# Nanobody replacements at the interface with tRNA 2-thiouridine synthesizing protein A

The target is tRNA 2-thiouridine synthesizing protein A from Rhodobacterales.

Target sequence: MTAGAEIDARGLLCPLPVLRLRKALLSLSPGARAVLIATDPAAIIDVPHFCAEAGHRLLGMQDRPDGARAYTVQRGPDPSPDIQTDMTP

Starting nanobody, numbered sequentially along the chain: EVQLVESGGGLVQPGGSLRLSCAASGRTSSIIAMGWFRQAPGQEREFVALIMKSTGRTDYSDSAKGRFTISRDNAKNTVYLQMNSLKPEDTGVYFCAAIVLRSGIHIYWGQGTQVTVSS

This is the structural model for those sequences.
């Protein structure tokens, strides 16, 4: 298995699934993947919205047999000043 | 790019029905799901219904379940929302959304169509 995180947020309602995803992504290196498992229907818009604002990439969403939906997110680059993470302009 | 055009909104009395349509055009081959969201004044946009292109699986909000039906015409890249037993709390602007998988997931929105449920 490659490095990554799985966040079980089944039964949690907005804003908790996205907050859990945000916390997990902060612990990952840029380019790493996390999978959020959520039952809240609002996640279908909350997750893409969060990814766009935070600079992450939502790679896919898959229905699960248990009725939840898995959201695969790739951590984007650090949102940093020009010195800390910027290797080029 | 995907363009979405909604139609079918209007003024209706409580208990009435409306059928919304959303036609997708442009780069529609990468659409993986289409759905409907709504926004009441002063509120955030909320989920109403979604249909997955490949499996046809539908999802509904609690408020829509049993009253609204989402369906799709694959040949026309068009989705419909049949809204029955409408209530004043269903009032709002209804937006069509297309979920696209190309290089990541992207959401495209229509302009919205007003639904008003009032005596």
């Amino acid at each position: 298995m490659t490095a990554g995180a799985e966040i079980d947020a089944r039964g949690l309602l907005c804003p908790l699934p996205v907050l859990r995803l945000r916390k997990a992504l902060l612990s990952l290196s840029p380019g790493a993947r996390a999978v959020l498992i959520a039952t809240d229907p609002a996640a279908i818009i909350d997750v893409p919205h969060f990814c766009a604002e935070a600079g992450h990439r939502l790679l896919g969403m898959q229905d699960r047999p248990d009725g939840a939906r898995a959201y695969t997110v790739q951590r984007g680059p650090d949102p940093s000043p020009d010195i800390q993470t910027d290797m080029t302009p | 790019e995907v363009q979405l055009v909604e139609s079918g909104g209007g003024l209706v009395q409580p208990g009435g029905s409306l059928r919304l349509s959303c036609a997708a055009s442009g780069r529609t081959s990468s659409i993986i799901a289409m759905g409907w969201f709504r926004q009441a004044p002063g509120q955030e946009r909320e989920f109403v219904a979604l249909i997955m292109k490949s499996t046809g699986r539908t999802d509904y909000s609690d408020s829509a379940k049993g009253r609204f039906t989402i369906s799709r015409d694959n040949a026309k890249n068009t989705v419909y929302l049949q809204m029955n037993s409408l209530k004043p709390e269903d009032t709002g602007v209804y937006f069509c959304a297309a979920i696209v998988l190309r290089s990541g997931i992207h959401i495209y929105w229509g302009q919205g169509t007003q639904v008003t449920v009032s005596s």

All structures and binding effects are computed predictions, with no experimental measurements behind them.

## CDR2 and CDR3 contacts

The R57L mutant underperforms the starting sequence in silico. The binder's R57, in CDR2, forms a salt bridge with target D63 and a hydrogen bond to the backbone of target G67, although it also lies near the like-charged target R69. Leucine can supply neither polar interaction, which may be why the mutant has no reliable docked arrangement.

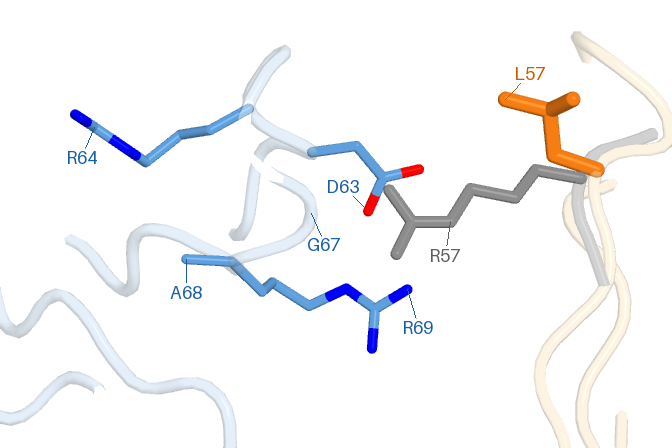
R57L laid onto the starting design's pose near target D63, G67 and R69, with the old side chain gray, the new one orange and target residues blue. Each close-up shows one of several predicted models, with close polar atoms joined by dashes; some don't hold up in repeat predictions, and the text doesn't count them.

With I99A, in CDR3, predicted binding is stronger. The isoleucine rests against target helix residue I44, whereas alanine keeps no consistent contact with the target. Losing a contact does not itself explain the gain, though a smaller side chain may let the surrounding surface settle more easily. This mutant becomes the parent sequence.

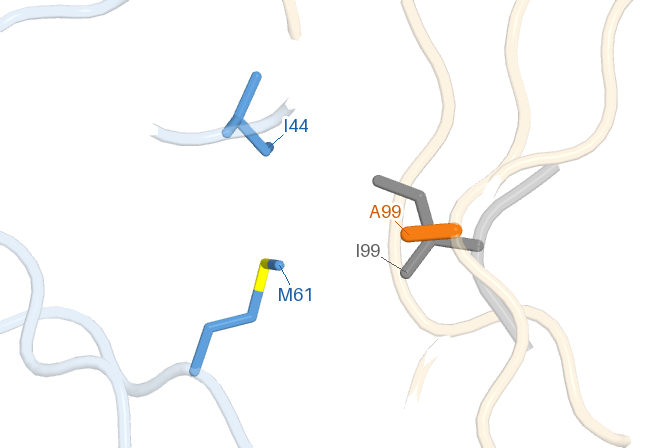
I99A with target I44 and M61.

S103F, also in CDR3, leaves predicted binding essentially unchanged. Serine and phenylalanine both only graze the target's R57, so the ring finds little to lie against. Elsewhere, binder M52 gains contact with target R69 while binder F37 loses contact with target I44. The parent sequence keeps its serine.

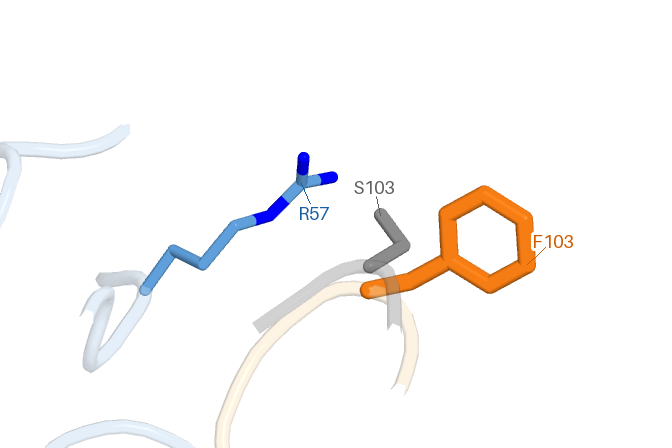
S103F with target R57.

Predicted binding is much weaker for I105L. The binder's I105, in CDR3, makes a backbone-to-backbone hydrogen bond with target strand residue L58 and lies along the target from L58 to M61. With leucine, the complex cannot be placed with confidence. The two residues have the same size and similar hydrophobicity, so shape is the likely cause: isoleucine's β-branch suits an extended backbone and may fit this strand better.

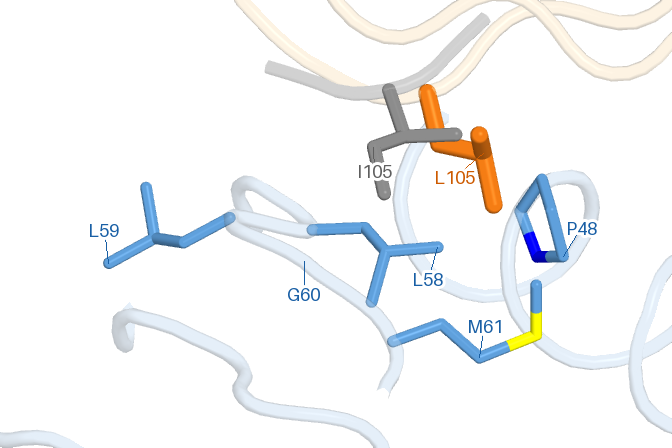
I105L with target P48 and L58 to M61.

## CDR2 and CDR1 facing the target's strands

The CDR2 mutant T55Y underperforms the parent sequence by a wide margin in silico. Threonine only brushes target D63, and the tyrosine mutant has no dependable binding mode. So faint a contact explains little, although a large ring might disturb the nearby pairing of binder R57 with target D63.

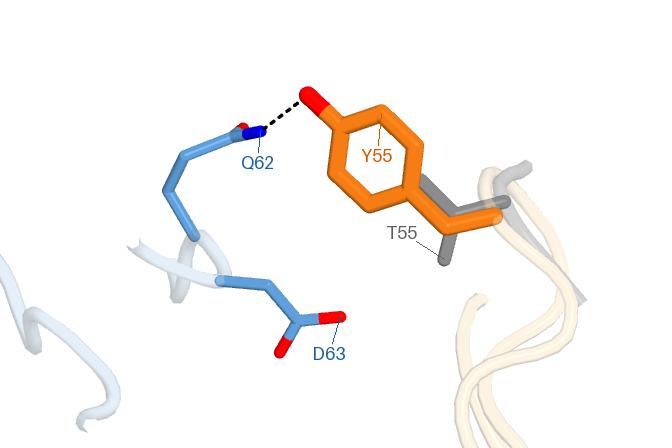
T55Y with target Q62 and D63.

D59N makes predicted binding much weaker. The binder's D59, in CDR2, forms a salt bridge with target strand residue R69. Asparagine preserves the approximate shape but removes the charge, and the docking becomes uncertain, suggesting that this parent sequence relies on the ion pair.

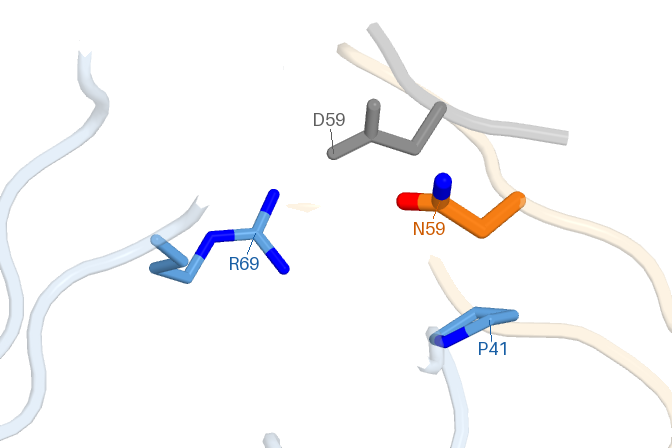
D59N with target P41 and R69.

In CDR1, I32Y underperforms in silico. The isoleucine has only marginal contact with target M61, and no well-defined complex emerges with tyrosine. The ring may be too bulky for the site, but the contacts do not establish this.

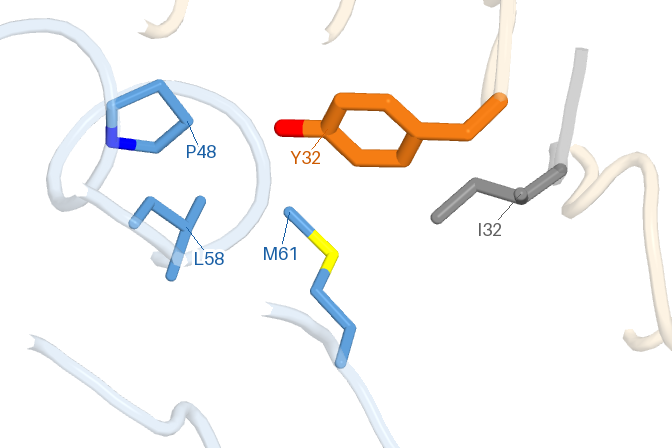
I32Y with target P48, L58 and M61.

For D59E, predicted binding is much weaker than for the parent sequence. Glutamate keeps the negative charge that aspartate presents to target R69, yet the mutant has no trustworthy placement. Charge alone appears insufficient, perhaps because the extra methylene group puts the carboxylate out of position.

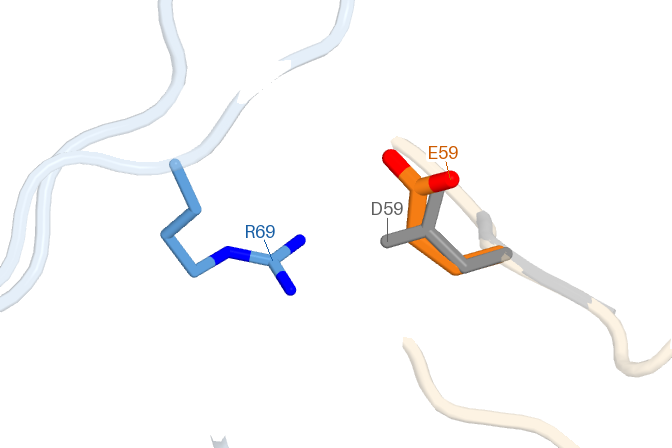
D59E laid onto the parent sequence's pose, with target R69.

The D59S mutant greatly underperforms in silico. Serine is short and neutral, so it cannot replace the salt bridge to target R69, and the docking is again unresolved. Together, the replacements at this position suggest that this parent sequence needs both the charge and the length of aspartate.

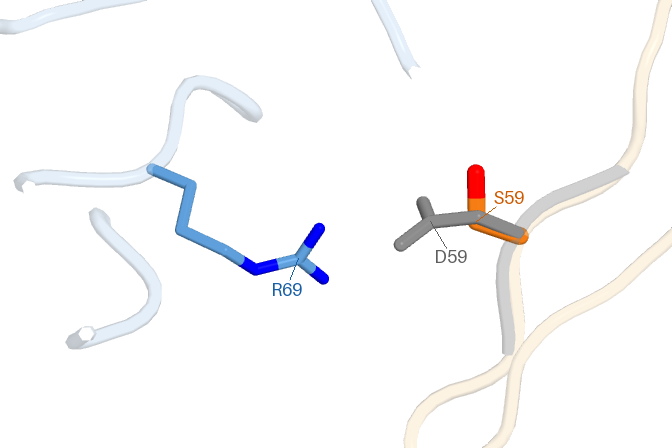
D59S laid onto the parent sequence's pose, with target R69.

R57K gives much weaker predicted binding. The binder's arginine lies against target D63 and G67, pairing with the carboxylate of one and hydrogen-bonding to the backbone of the other. The lysine mutant stays positive but yields no convincing arrangement. Since leucine also fares poorly here, the guanidinium group, which can donate hydrogen bonds in several directions, probably matters beyond its charge. The parent sequence still carries only I99A.

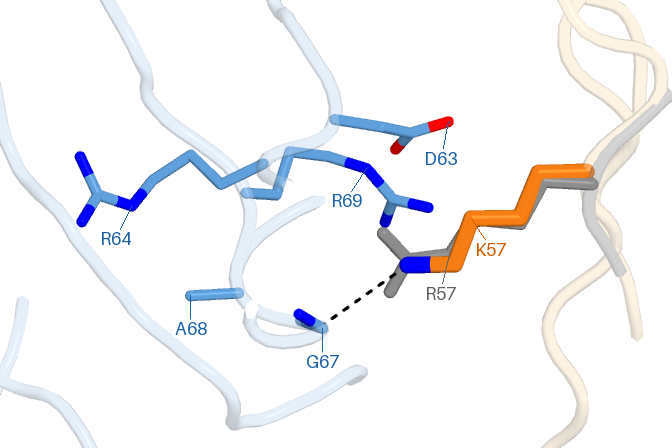
R57K with target D63, G67 and R69.

## CDR3 between strand and helix

The G104E mutant outperforms the parent sequence in silico. Glycine makes only glancing contact with the target's R57 and L58. Glutamate reaches the target's R57, lies against it and forms a salt bridge, which plausibly outweighs the loss of contact between binder F37 and target I44. The replacement is carried forward.

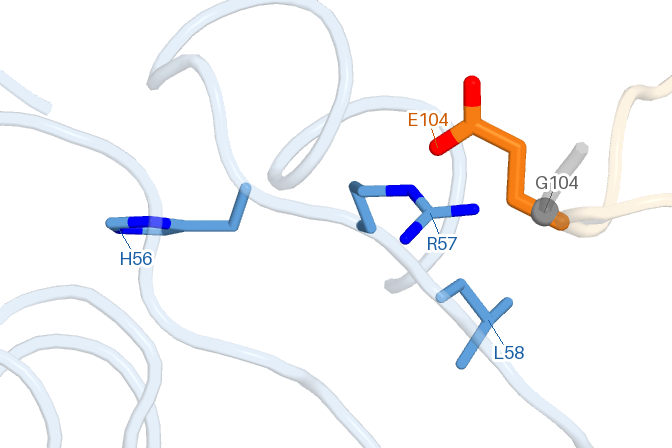
G104E with target H56, R57 and L58.

With I107A, predicted binding is much stronger. Isoleucine contacts target helix residue P48, while the smaller alanine contacts both P48 and H49. The interface also changes more widely: binder F37 now meets target A42, binder A97 meets target I45, and binder I105 meets target P48. Removing bulk appears to let the helix sit more snugly against the nanobody.

At the same time, binder R57 loses its salt bridge to target D63 and its hydrogen bond to target G67, and binder D59 loses its salt bridge to target R69. Interactions that seemed essential in the earlier arrangement are thus absent from a better-performing one. I107A joins I99A and G104E in the parent sequence.

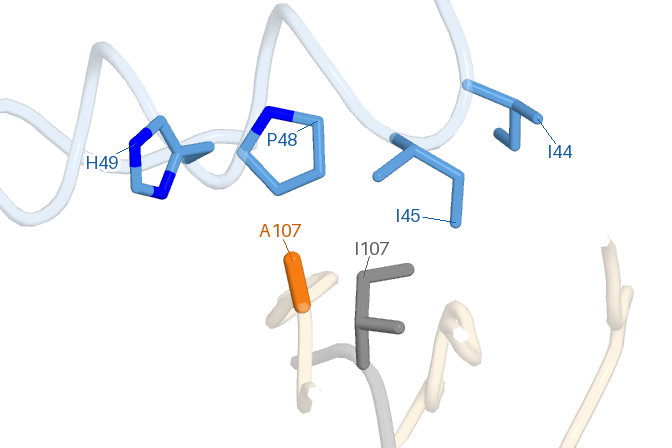
I107A with target I44, I45, P48 and H49.

## Loop positions around the interface

M52L, in CDR2, underperforms in silico. Methionine lies against target R69, whereas leucine only skims target I44 and R69. The longer, unbranched side chain probably follows the arginine more closely.

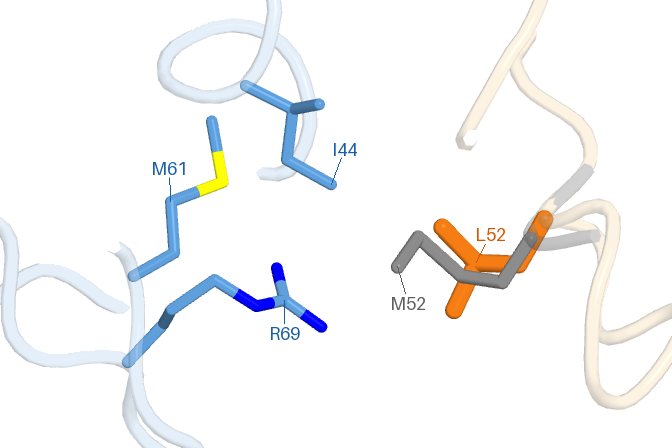
M52L with target I44, M61 and R69.

Predicted binding is weaker with S103V. In this parent sequence, serine hardly reaches target L59, and valine does no more, so the contacts do not account for the difference. A β-branched residue might restrict the CDR3 backbone beside binder E104 and I105.

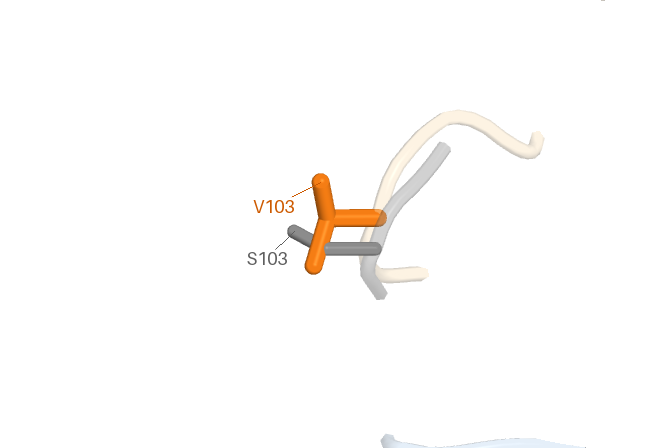
S103V, with no target residue near enough to be drawn.

The I32F mutant underperforms the parent sequence in silico. Binder I32 now rests on target I44, and phenylalanine exchanges that contact for one with target M61. Tyrosine also lowered predicted binding in an earlier parent sequence, so aromatic rings seem to suit this CDR1 site less well than isoleucine.

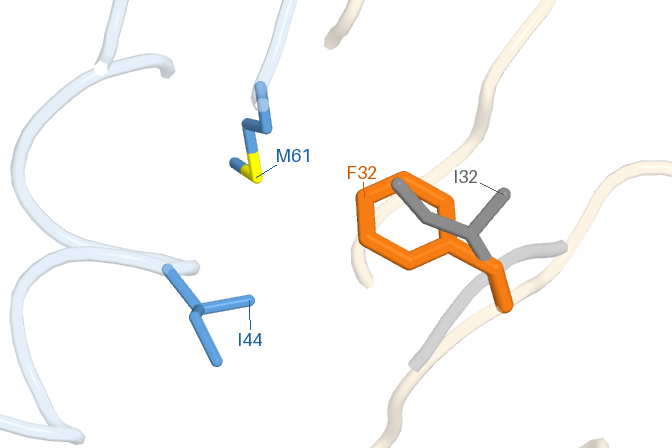
I32F with target I44 and M61.

For the double mutant S54A/S103G, predicted binding is stronger. Neither serine nor alanine at CDR2 position 54 holds a stable contact with the target, and glycine at position 103 grazes target L59 just as serine does. The contacts therefore leave the gain unexplained. An effect on loop conformation is possible, but neither replacement is tested alone, so neither can be credited. Both are carried forward.

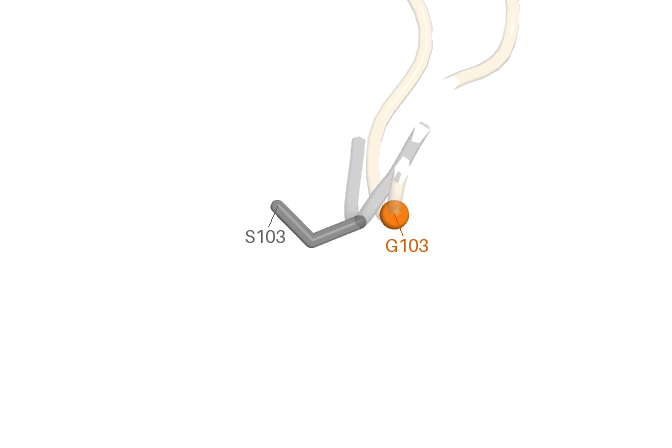
S103G from the double mutant, with no target residue near enough to be drawn.

## The complete interface

The best design is S54A/I99A/S103G/G104E/I107A. It far outperforms the starting nanobody in silico, and its interface is predicted with confidence.

Final sequence: EVQLVESGGGLVQPGGSLRLSCAASGRTSSIIAMGWFRQAPGQEREFVALIMKATGRTDYSDSAKGRFTISRDNAKNTVYLQMNSLKPEDTGVYFCAAAVLRGEIHAYWGQGTQVTVSS

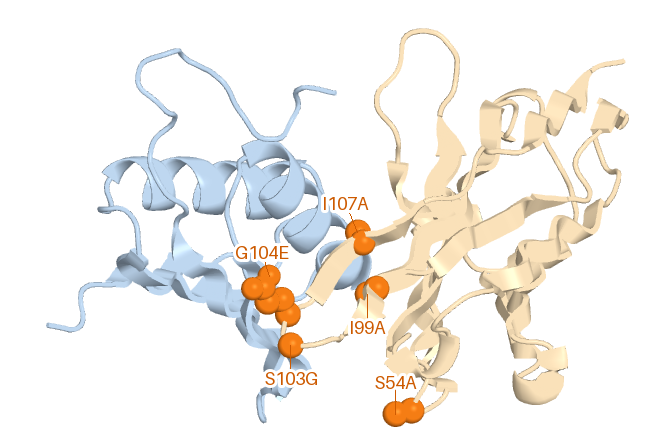
The whole final complex, with the target pale blue, the binder pale orange and side chains that differ from the start shown as orange spheres.

The predictions favor a close-fitting, largely nonpolar surface against the target's helix. Binder framework residues F37, F47 and W109 together cover target P41, A42, I45 and H49, with W109 also hydrogen-bonding to H49. Binder A33, L50 and A99 surround target I44, while binder A97 meets target I45 and binder A107 meets target P48 and H49. Alanine is preferred to isoleucine at binder positions 99 and, especially, 107.

Along the target's strands, the predictions favor isoleucine at binder position 105, where the backbone pairs with target L58, glutamate at 104 opposite the target's R57, and methionine at 52 against target R69. Binder R57 and D59 are best retained on the available evidence, although their replacements were tested only before I107A. In the final complex their salt bridges are gone: D59 contacts target P41, and R57 remains near the like-charged target R69.

The predictions disfavor aromatic rings at binder position 32, tyrosine at 55, valine at 103 and leucine at 52 or 105. Even conservative replacements can sharply weaken predicted binding, so side-chain length and branching appear to matter here as much as charge or hydrophobicity.